Target, a helix-turn-helix type 11 domain-containing protein: MSQKIKDKKPLHWPTLNTVLMVESMLRNMNKSVISIAELKRKLPRQINHNTLVLILQYLEMSNKIAFGLKGITWIYNDNPKLKKAIYEGFEI

Starting binder, a 120-residue nanobody: QVQLVESGGALVQPGGSLRLSCAASGRTFSSLSFRWYRQAPGKEREWVAYITAYGGNTLYEDSVKGRFTISRDDARNTVYLQMNSLKPEDTAVYYCAATRLTLLGINFYWGQGTQVTVSS

Predicted starting complex, target first:
């Protein structure tokens, strides 16, 4: 039977708190890279696997992480254009 | 499956320029992030450049920063490495690699490599 293709919603959409938990772990880790398995073990609470994959895809789309052979690396950094925009936005 | 085919490797003189291409087959090119690696004879393969999925944010290894530029053309399913101010130390086989996170894990795909030789 063919199933109509619909707009797919995840079965488990994360709360913002869960997204921030994963982001904070990756931003603050002492390692340069972490596997998905180790990330699951180090998170302060269990998370559904499919939900974690969605969070990680979001963080990649946000240019905060990269995926490699050994796992996940935090790559977010300030850029000169952002700093200039911040200074200009704070002018009085 | 994703297949990657590099092209554009050549013999060039020091100070010259060369553009490498990496053609990717398959759907969802935008969801792939890309990297260039290189391997000189007798040395380990080293990372050179990175470009994000869904965008154009880039990162470079220090020795190529300012000389090499990675870019992507999502309409042509192609990634480029523009190499300027080439040095003999840049002589290597250059490999394109791509990654994507799926429910089954991180998929990593390699191209076959293209030879770049910088020599007088």
């Amino acid at each position: 039977m063919s199933q109509k293709i619909k707009d797919k919603k995840p079965l488990h959409w994360p709360t913002l708190n869960t997204v921030l938990m994963v982001e904070s772990m990756l931003r603050n880790m002492n390692k340069s890279v972490i596997s998905i398995a180790e990330l699951k073990r180090k998170l302060p609470r269990q998370i559904n696997h499919n939900t974690l994959v969605l969070i990680l895809q979001y963080l990649e789309m946000s240019n905060k992480i990269a995926f490699g052979l050994k796992g996940i690396t935090w790559i977010y950094n300030d850029n000169p254009k952002l700093k200039k925009a911040i200074y200009e936005g704070f002018e009085i | 499956q994703v297949q990657l085919v590099e092209s554009g490797g050549a013999l060039v003189q020091p100070g010259g320029s060369l553009r490498l291409s990496c053609a990717a087959s398959g759907r969802t090119f935008s969801s792939l992030s890309f990297r260039w690696y290189r391997q000189a004879p007798g040395k380990e393969r080293e990372w050179v450049a990175y470009i994000t999925a869904y965008g154009g944010n880039t990162l470079y290894e220090d020795s190529v920063k300012g000389r090499f530029t990675i870019s992507r053309d999502d309409a042509r399913n192609t990634v480029y490495l523009q190499m300027n101010s080439l040095k003999p130390e840049d002589t290597a086989v250059y490999y394109c690699a791509a990654t994507r996170l799926t429910l089954l894990g991180i998929n990593f795909y390699w191209g076959q490599g293209t030879q770049v030789t910088v020599s007088s």

The site spans target helices bearing Val53, Leu56, Glu60 and Met61, and a strand bearing Ala66 and Phe67. The binder's CDR3 loop lays hydrophobic side chains around target Phe67, CDR1 hydrogen-bonds to that residue's backbone, and CDR2 covers target Met61, Asn63 and Ile75. Numbering is sequential along each chain and follows no antibody scheme.

All structures and mutation effects here come from computational prediction, and none has been measured. Each design mutates the template, meaning the best binder so far, and is compared with it.

Q: What does A53H do in CDR2 of the starting binder?

A: Its predicted effect is neutral, so it is not kept. Binder Ala53 only grazes target Glu60 and Asn63, whereas histidine hydrogen-bonds to Glu60 and rests against it and Met61. The pose shifts: binder Ser33 also bonds to target Glu60, and binder Arg35 and Tyr37 reach target Phe90. However, binder Ile106 leaves target Ile36, which may offset the gains.

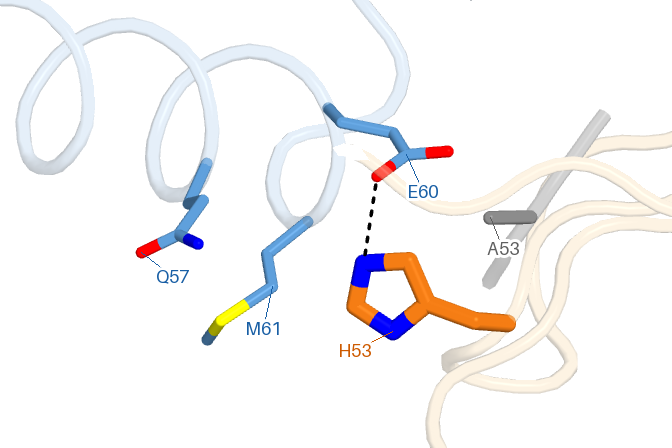
A53H near target Gln57, Glu60 and Met61, with the old side chain gray, the new one orange and target residues blue. Here and below, any dashes link polar atoms that lie close in one sampled model; the text counts only contacts that most of the models share.

Q: How does T99I+L101I fare in CDR3?

A: The predicted effect is strongly negative. In the template, Thr99 touches target Phe67 and hydrogen-bonds to its backbone, while binder Leu101 nestles against target Val53, Leu56 and Phe67. The mutant cannot be placed reliably. Isoleucine lacks threonine's hydroxyl and branches closer to the backbone than leucine, so either mutation could spoil the fit.

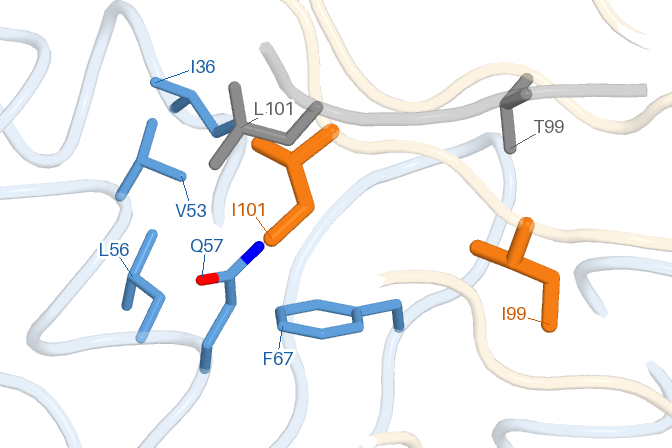
T99I+L101I beside target Ile36, Val53, Leu56, Gln57 and Phe67.

Q: What about T99Y?

A: This has a negative predicted effect, and the binding pose becomes uncertain. Tyrosine retains a hydroxyl but carries it at the far end of a large ring, probably too far out to replace the bond from binder Thr99 to the backbone of target Phe67.

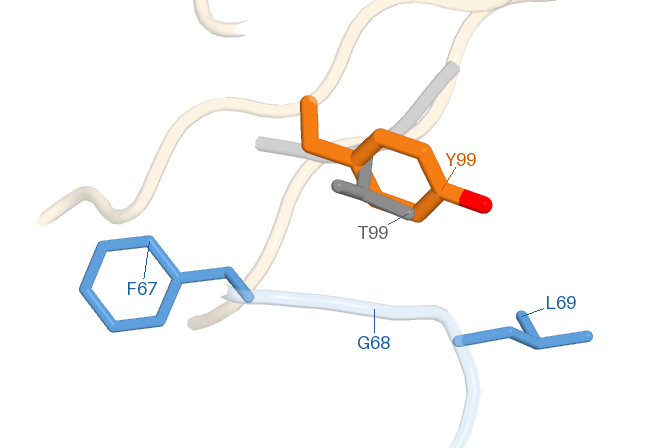
T99Y beside target Phe67, Gly68 and Leu69.

Q: What follows from Y50R in CDR2?

A: The effect is predicted to be negative. Binder Tyr50 lies against target Ala66 and Ile75, and no dependable pose emerges with arginine. A flexible, charged side chain plausibly suits this nonpolar patch less well than an aromatic ring.

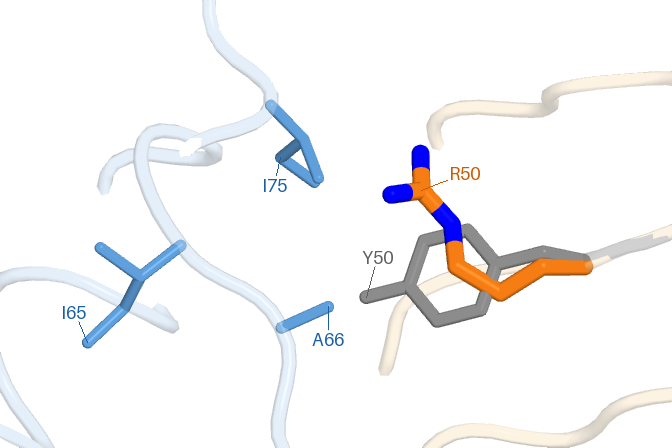
Y50R laid onto the template's pose, with target Ile65, Ala66 and Ile75.

Q: How does S33Q in CDR1 compare with the template?

A: It comes out negative in the prediction. Binder Ser33 makes only glancing contact with target Glu60, so there is little to lose, yet the glutamine design has no trustworthy placement. The contacts do not explain this, though the longer side chain may lack room.

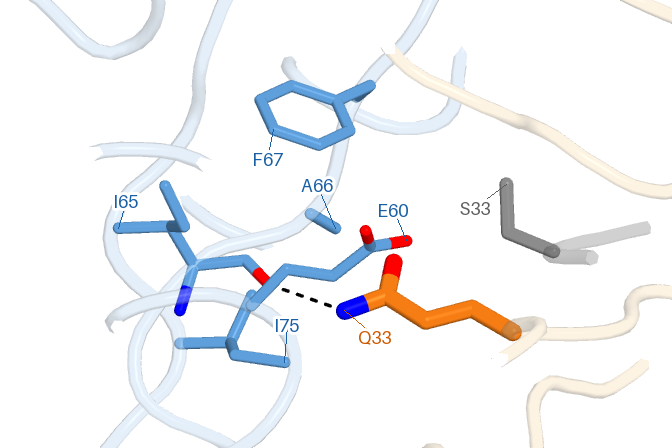
S33Q among target Glu60, Ile65, Ala66, Phe67 and Ile75.

Q: What happens with T99I+F108Y in CDR3?

A: Together they have a negative predicted effect, leaving the pose unresolved. Binder Phe108 lies on target Gly68 and Leu69, and tyrosine preserves its ring. Isoleucine, by contrast, removes the hydroxyl that Thr99 offers to the backbone of target Phe67. That makes T99I the likelier cause, although this design does not separate the two.

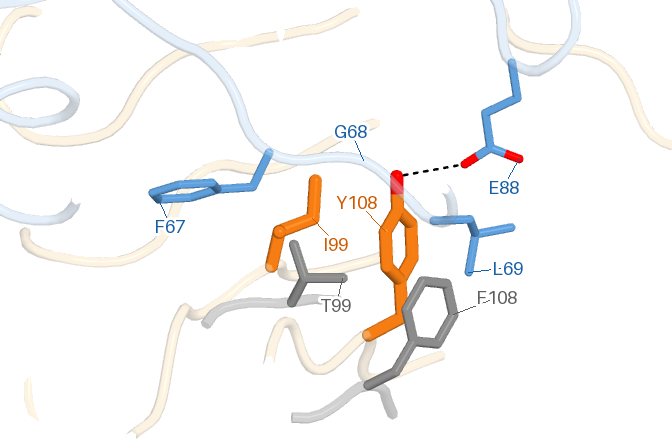
T99I+F108Y near target Phe67, Gly68, Leu69 and Glu88.

Q: What does Y50A do?

A: The predicted effect is negative, with no reliable pose. Alanine removes the ring that covers target Ala66 and Ile75. Since both a long, charged replacement and a small, nonpolar one lose ground, binder position 50 seems to need the broad packing surface of tyrosine.

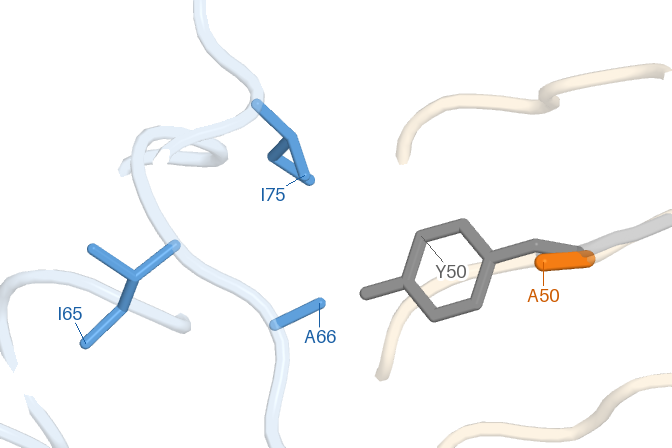
Y50A laid onto the template's pose, with target Ile65, Ala66 and Ile75.

Q: And I106T in CDR3?

A: A large negative effect is predicted. Binder Ile106 sits against target Ile36, Phe67 and Gly71, and the mutant has no convincing position on the target. Threonine branches similarly but is smaller and polar, which suggests that this patch depends on hydrophobic bulk.

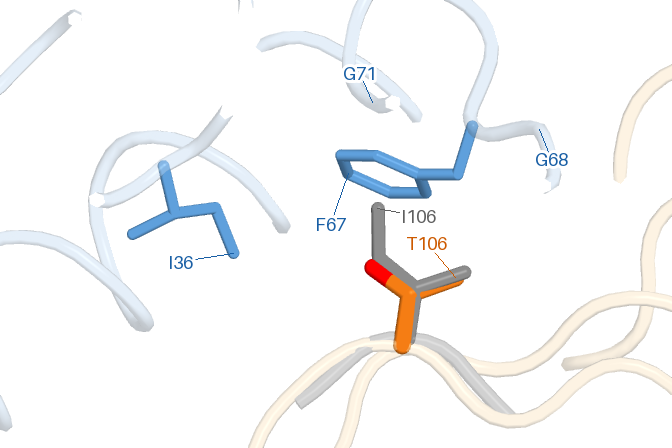
I106T overlaid on the template's pose, with target Ile36, Phe67, Gly68 and Gly71.

Q: What is the result of N57T+I106S?

A: The pair is strongly negative in its predicted effect, and its pose is uncertain. In the template, Asn57 in CDR2 leans on target Asn63, while binder Ile106 covers the patch around target Phe67. Serine strips away even more nonpolar surface than threonine, so I106S could account for the loss, but N57T may contribute.

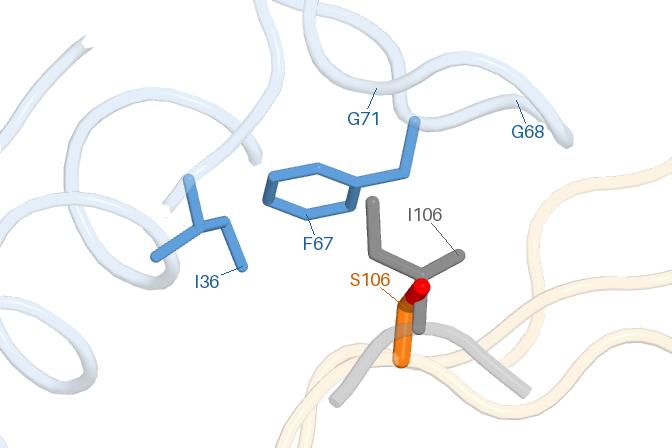
I106S overlaid on the template's pose, with target Ile36, Phe67, Gly68 and Gly71.

Q: How does R35N+L101I turn out?

A: Its predicted effect is sharply negative, with no settled placement. Binder Arg35 in CDR1 hydrogen-bonds to the backbone of target Phe67, and asparagine is probably too short to do so. L101I reshapes the side chain facing target Val53 and Leu56. Both designs containing L101I fall far behind, but neither isolates it.

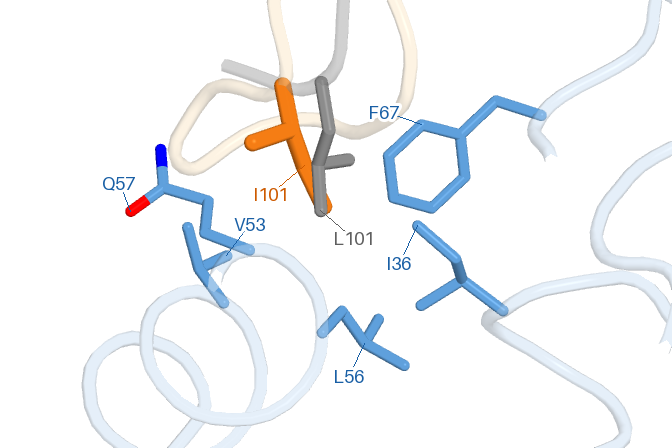
L101I beside target Ile36, Val53, Leu56, Gln57 and Phe67.

Q: What comes of T52N+F108Y?

A: The predicted effect is strongly positive, and this design becomes the template. Binder Thr52 in CDR2 hydrogen-bonds to target Asn63. Asparagine, whose amide reaches farther, keeps that bond and adds one to the backbone of target Glu60. Binder Tyr108 covers target Gly68 and Leu69 just as phenylalanine does.

The pose also shifts toward the target's C-terminal end. Binder Arg35 now touches target Phe90, while Tyr37 in the binder's framework bonds to the Phe90 backbone and rests on target Ile92. The added bond at position 52 and the wider footprint may both help, but neither mutation can be credited alone.

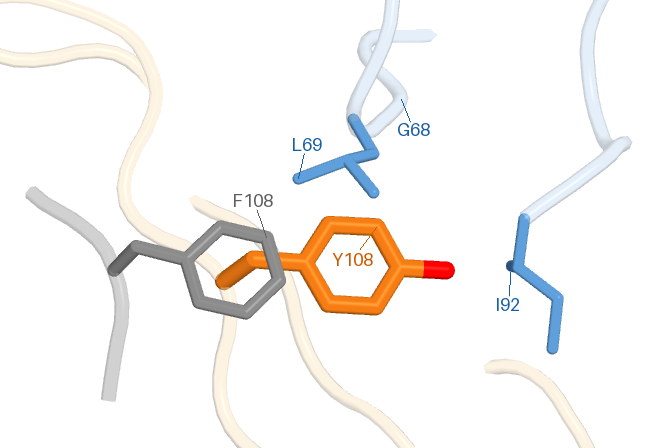
F108Y beside target Gly68, Leu69 and Ile92.

Q: What does Y54M+G56R do in CDR2 of this template?

A: The prediction shows a large negative effect. Binder Tyr54 lies against target Met61, which the new methionine hardly reaches. Binder Gly56 skims target Asn63, and arginine there finds no lasting partner. Farther away, binder Arg35 and Tyr37 lose their hold on the target's Phe90 and Ile92 region, so one or both mutations may alter how the whole nanobody sits.

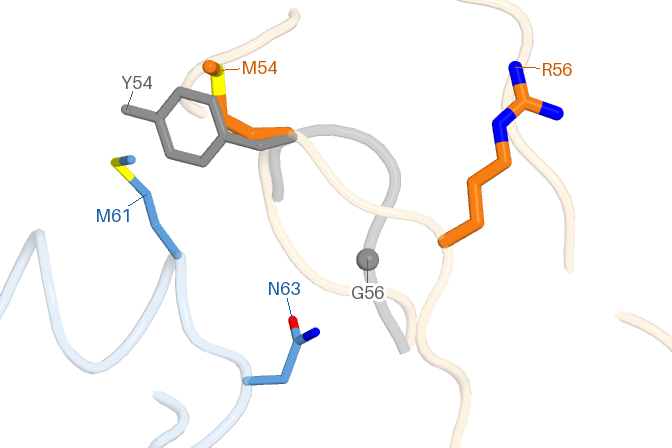
Y54M+G56R near target Met61 and Asn63.

Q: How about T99S+N107Q in CDR3?

A: The predicted effect is essentially nil, and the template stays. Serine preserves the bond from binder position 99 to the backbone of target Phe67, and neither residue at binder position 107 engages the target consistently. Set beside the isoleucine and tyrosine designs, this suggests that position 99 needs a small side chain with a hydroxyl.

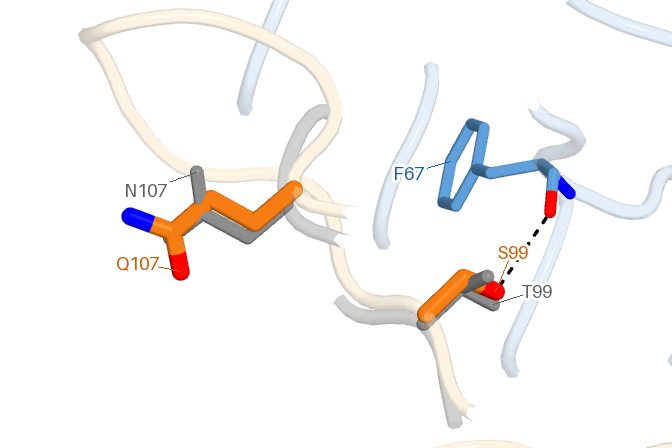
T99S+N107Q shown with target Phe67.

Q: What happens with L101A+L104S in the same loop?

A: The effect is predicted to be strongly negative, and the pose becomes unreliable. Alanine is probably too small to fill the space that binder Leu101 occupies among target Val53, Leu56 and Phe67. Binder Leu104 has no persistent target contact, so L101A is the more obvious suspect, though L104S may also matter.

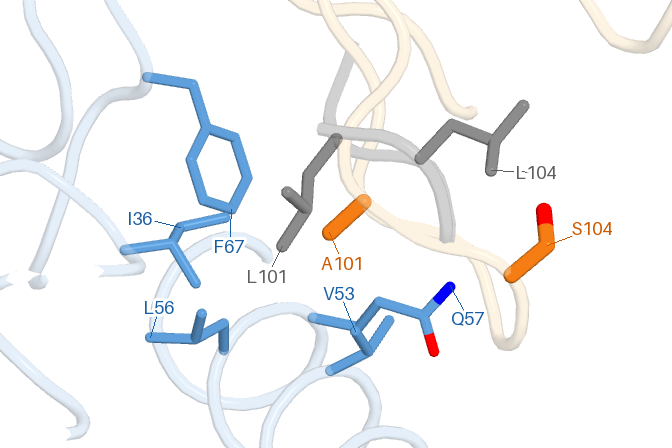
L101A+L104S with target Ile36, Val53, Leu56, Gln57 and Phe67.

Q: How does G55T fare in CDR2?

A: It has a heavily negative predicted effect. Binder Gly55 has no regular target partner, whereas threonine meets target Asn63, and binder Ser33 and Tyr54 gain contacts with target Glu60. Yet binder Arg35 and Tyr37 again let go of the target's C-terminal end. Glycine may allow a loop shape that lets both sides of the interface engage at once.

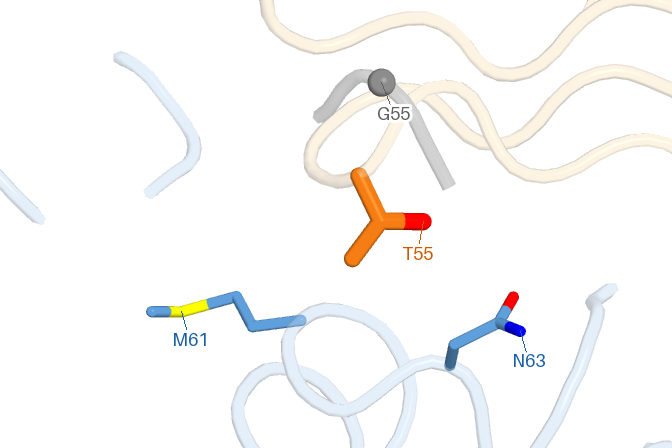
G55T near target Met61 and Asn63.

Q: What does R35M do in CDR1?

A: The predicted effect is strongly negative. Binder Arg35 bonds to the backbone of target Phe67 and leans on target Phe90, while methionine, whose side chain cannot donate that bond, merely brushes Phe67. Binder Tyr37 trades target Phe90 and Ile92 for Leu69, and binder Arg45 also loses Ile92. New contacts from binder Ser33 and Tyr54 to target Glu60 do not compensate. Arginine appears to link the target's strand and C-terminal end.

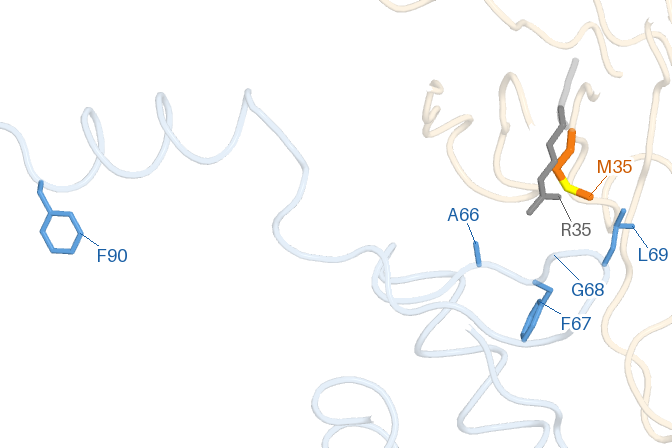
R35M among target Ala66, Phe67, Gly68, Leu69 and Phe90.

Q: What about L104R in CDR3?

A: Its predicted effect is positive, and the mutation joins the template. Binder Leu104 has no stable contact with the target, and arginine lies close to target Lys6, where like charges would normally repel. The contacts therefore do not explain the gain. One possibility is that a charged side chain suits an exposed position better than leucine.

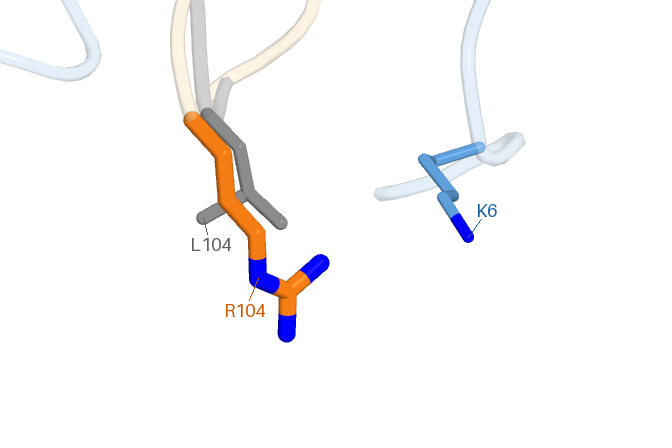
L104R near target Lys6.

The best design overall carries T52N+L104R+F108Y: QVQLVESGGALVQPGGSLRLSCAASGRTFSSLSFRWYRQAPGKEREWVAYINAYGGNTLYEDSVKGRFTISRDDARNTVYLQMNSLKPEDTAVYYCAATRLTLRGINYYWGQGTQVTVSS

Relative to the starting binder, the combined predicted effect is strongly positive, although confidence in the modelled interface is only moderate.

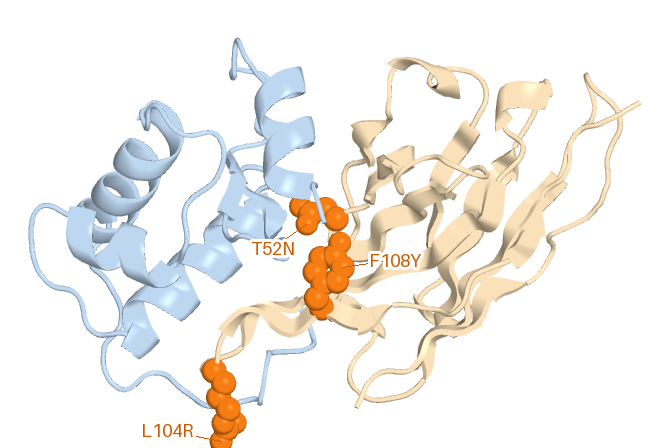
The whole final complex, with the target pale blue, the binder pale orange and the T52N+L104R+F108Y side chains as orange spheres.

Q: What does this target want from a binder?

A: The predictions favor hydrophobic packing around target Phe67, supplied by binder Leu101 and Ile106, together with hydrogen bonds to its backbone from binder Arg35 and a threonine or serine at position 99. They also favor binder Tyr50 over target Ala66 and Ile75, the pairing of binder Asn52 with Tyr108, and, for unclear reasons, arginine at binder position 104.

The favored pose extends along the target's C-terminal end. There, binder Tyr37, Arg45, Trp47 and Trp110 cover target Ile86, Phe90 and Ile92, and binder Asp62 forms a salt bridge with target Lys83. These framework positions are never mutated, so their individual worth is unknown.

In the binder, the predictions argue against smaller polar residues at 106, bulky ones at 99, glutamine at 33, and replacing Arg35, Tyr50 or Gly55. Paired mutations suggest similar caution with Leu101, Tyr54 and Gly56. Extra contacts around target Glu60 and Asn63 are not favored when they come at the cost of those with target Phe90 and Ile92.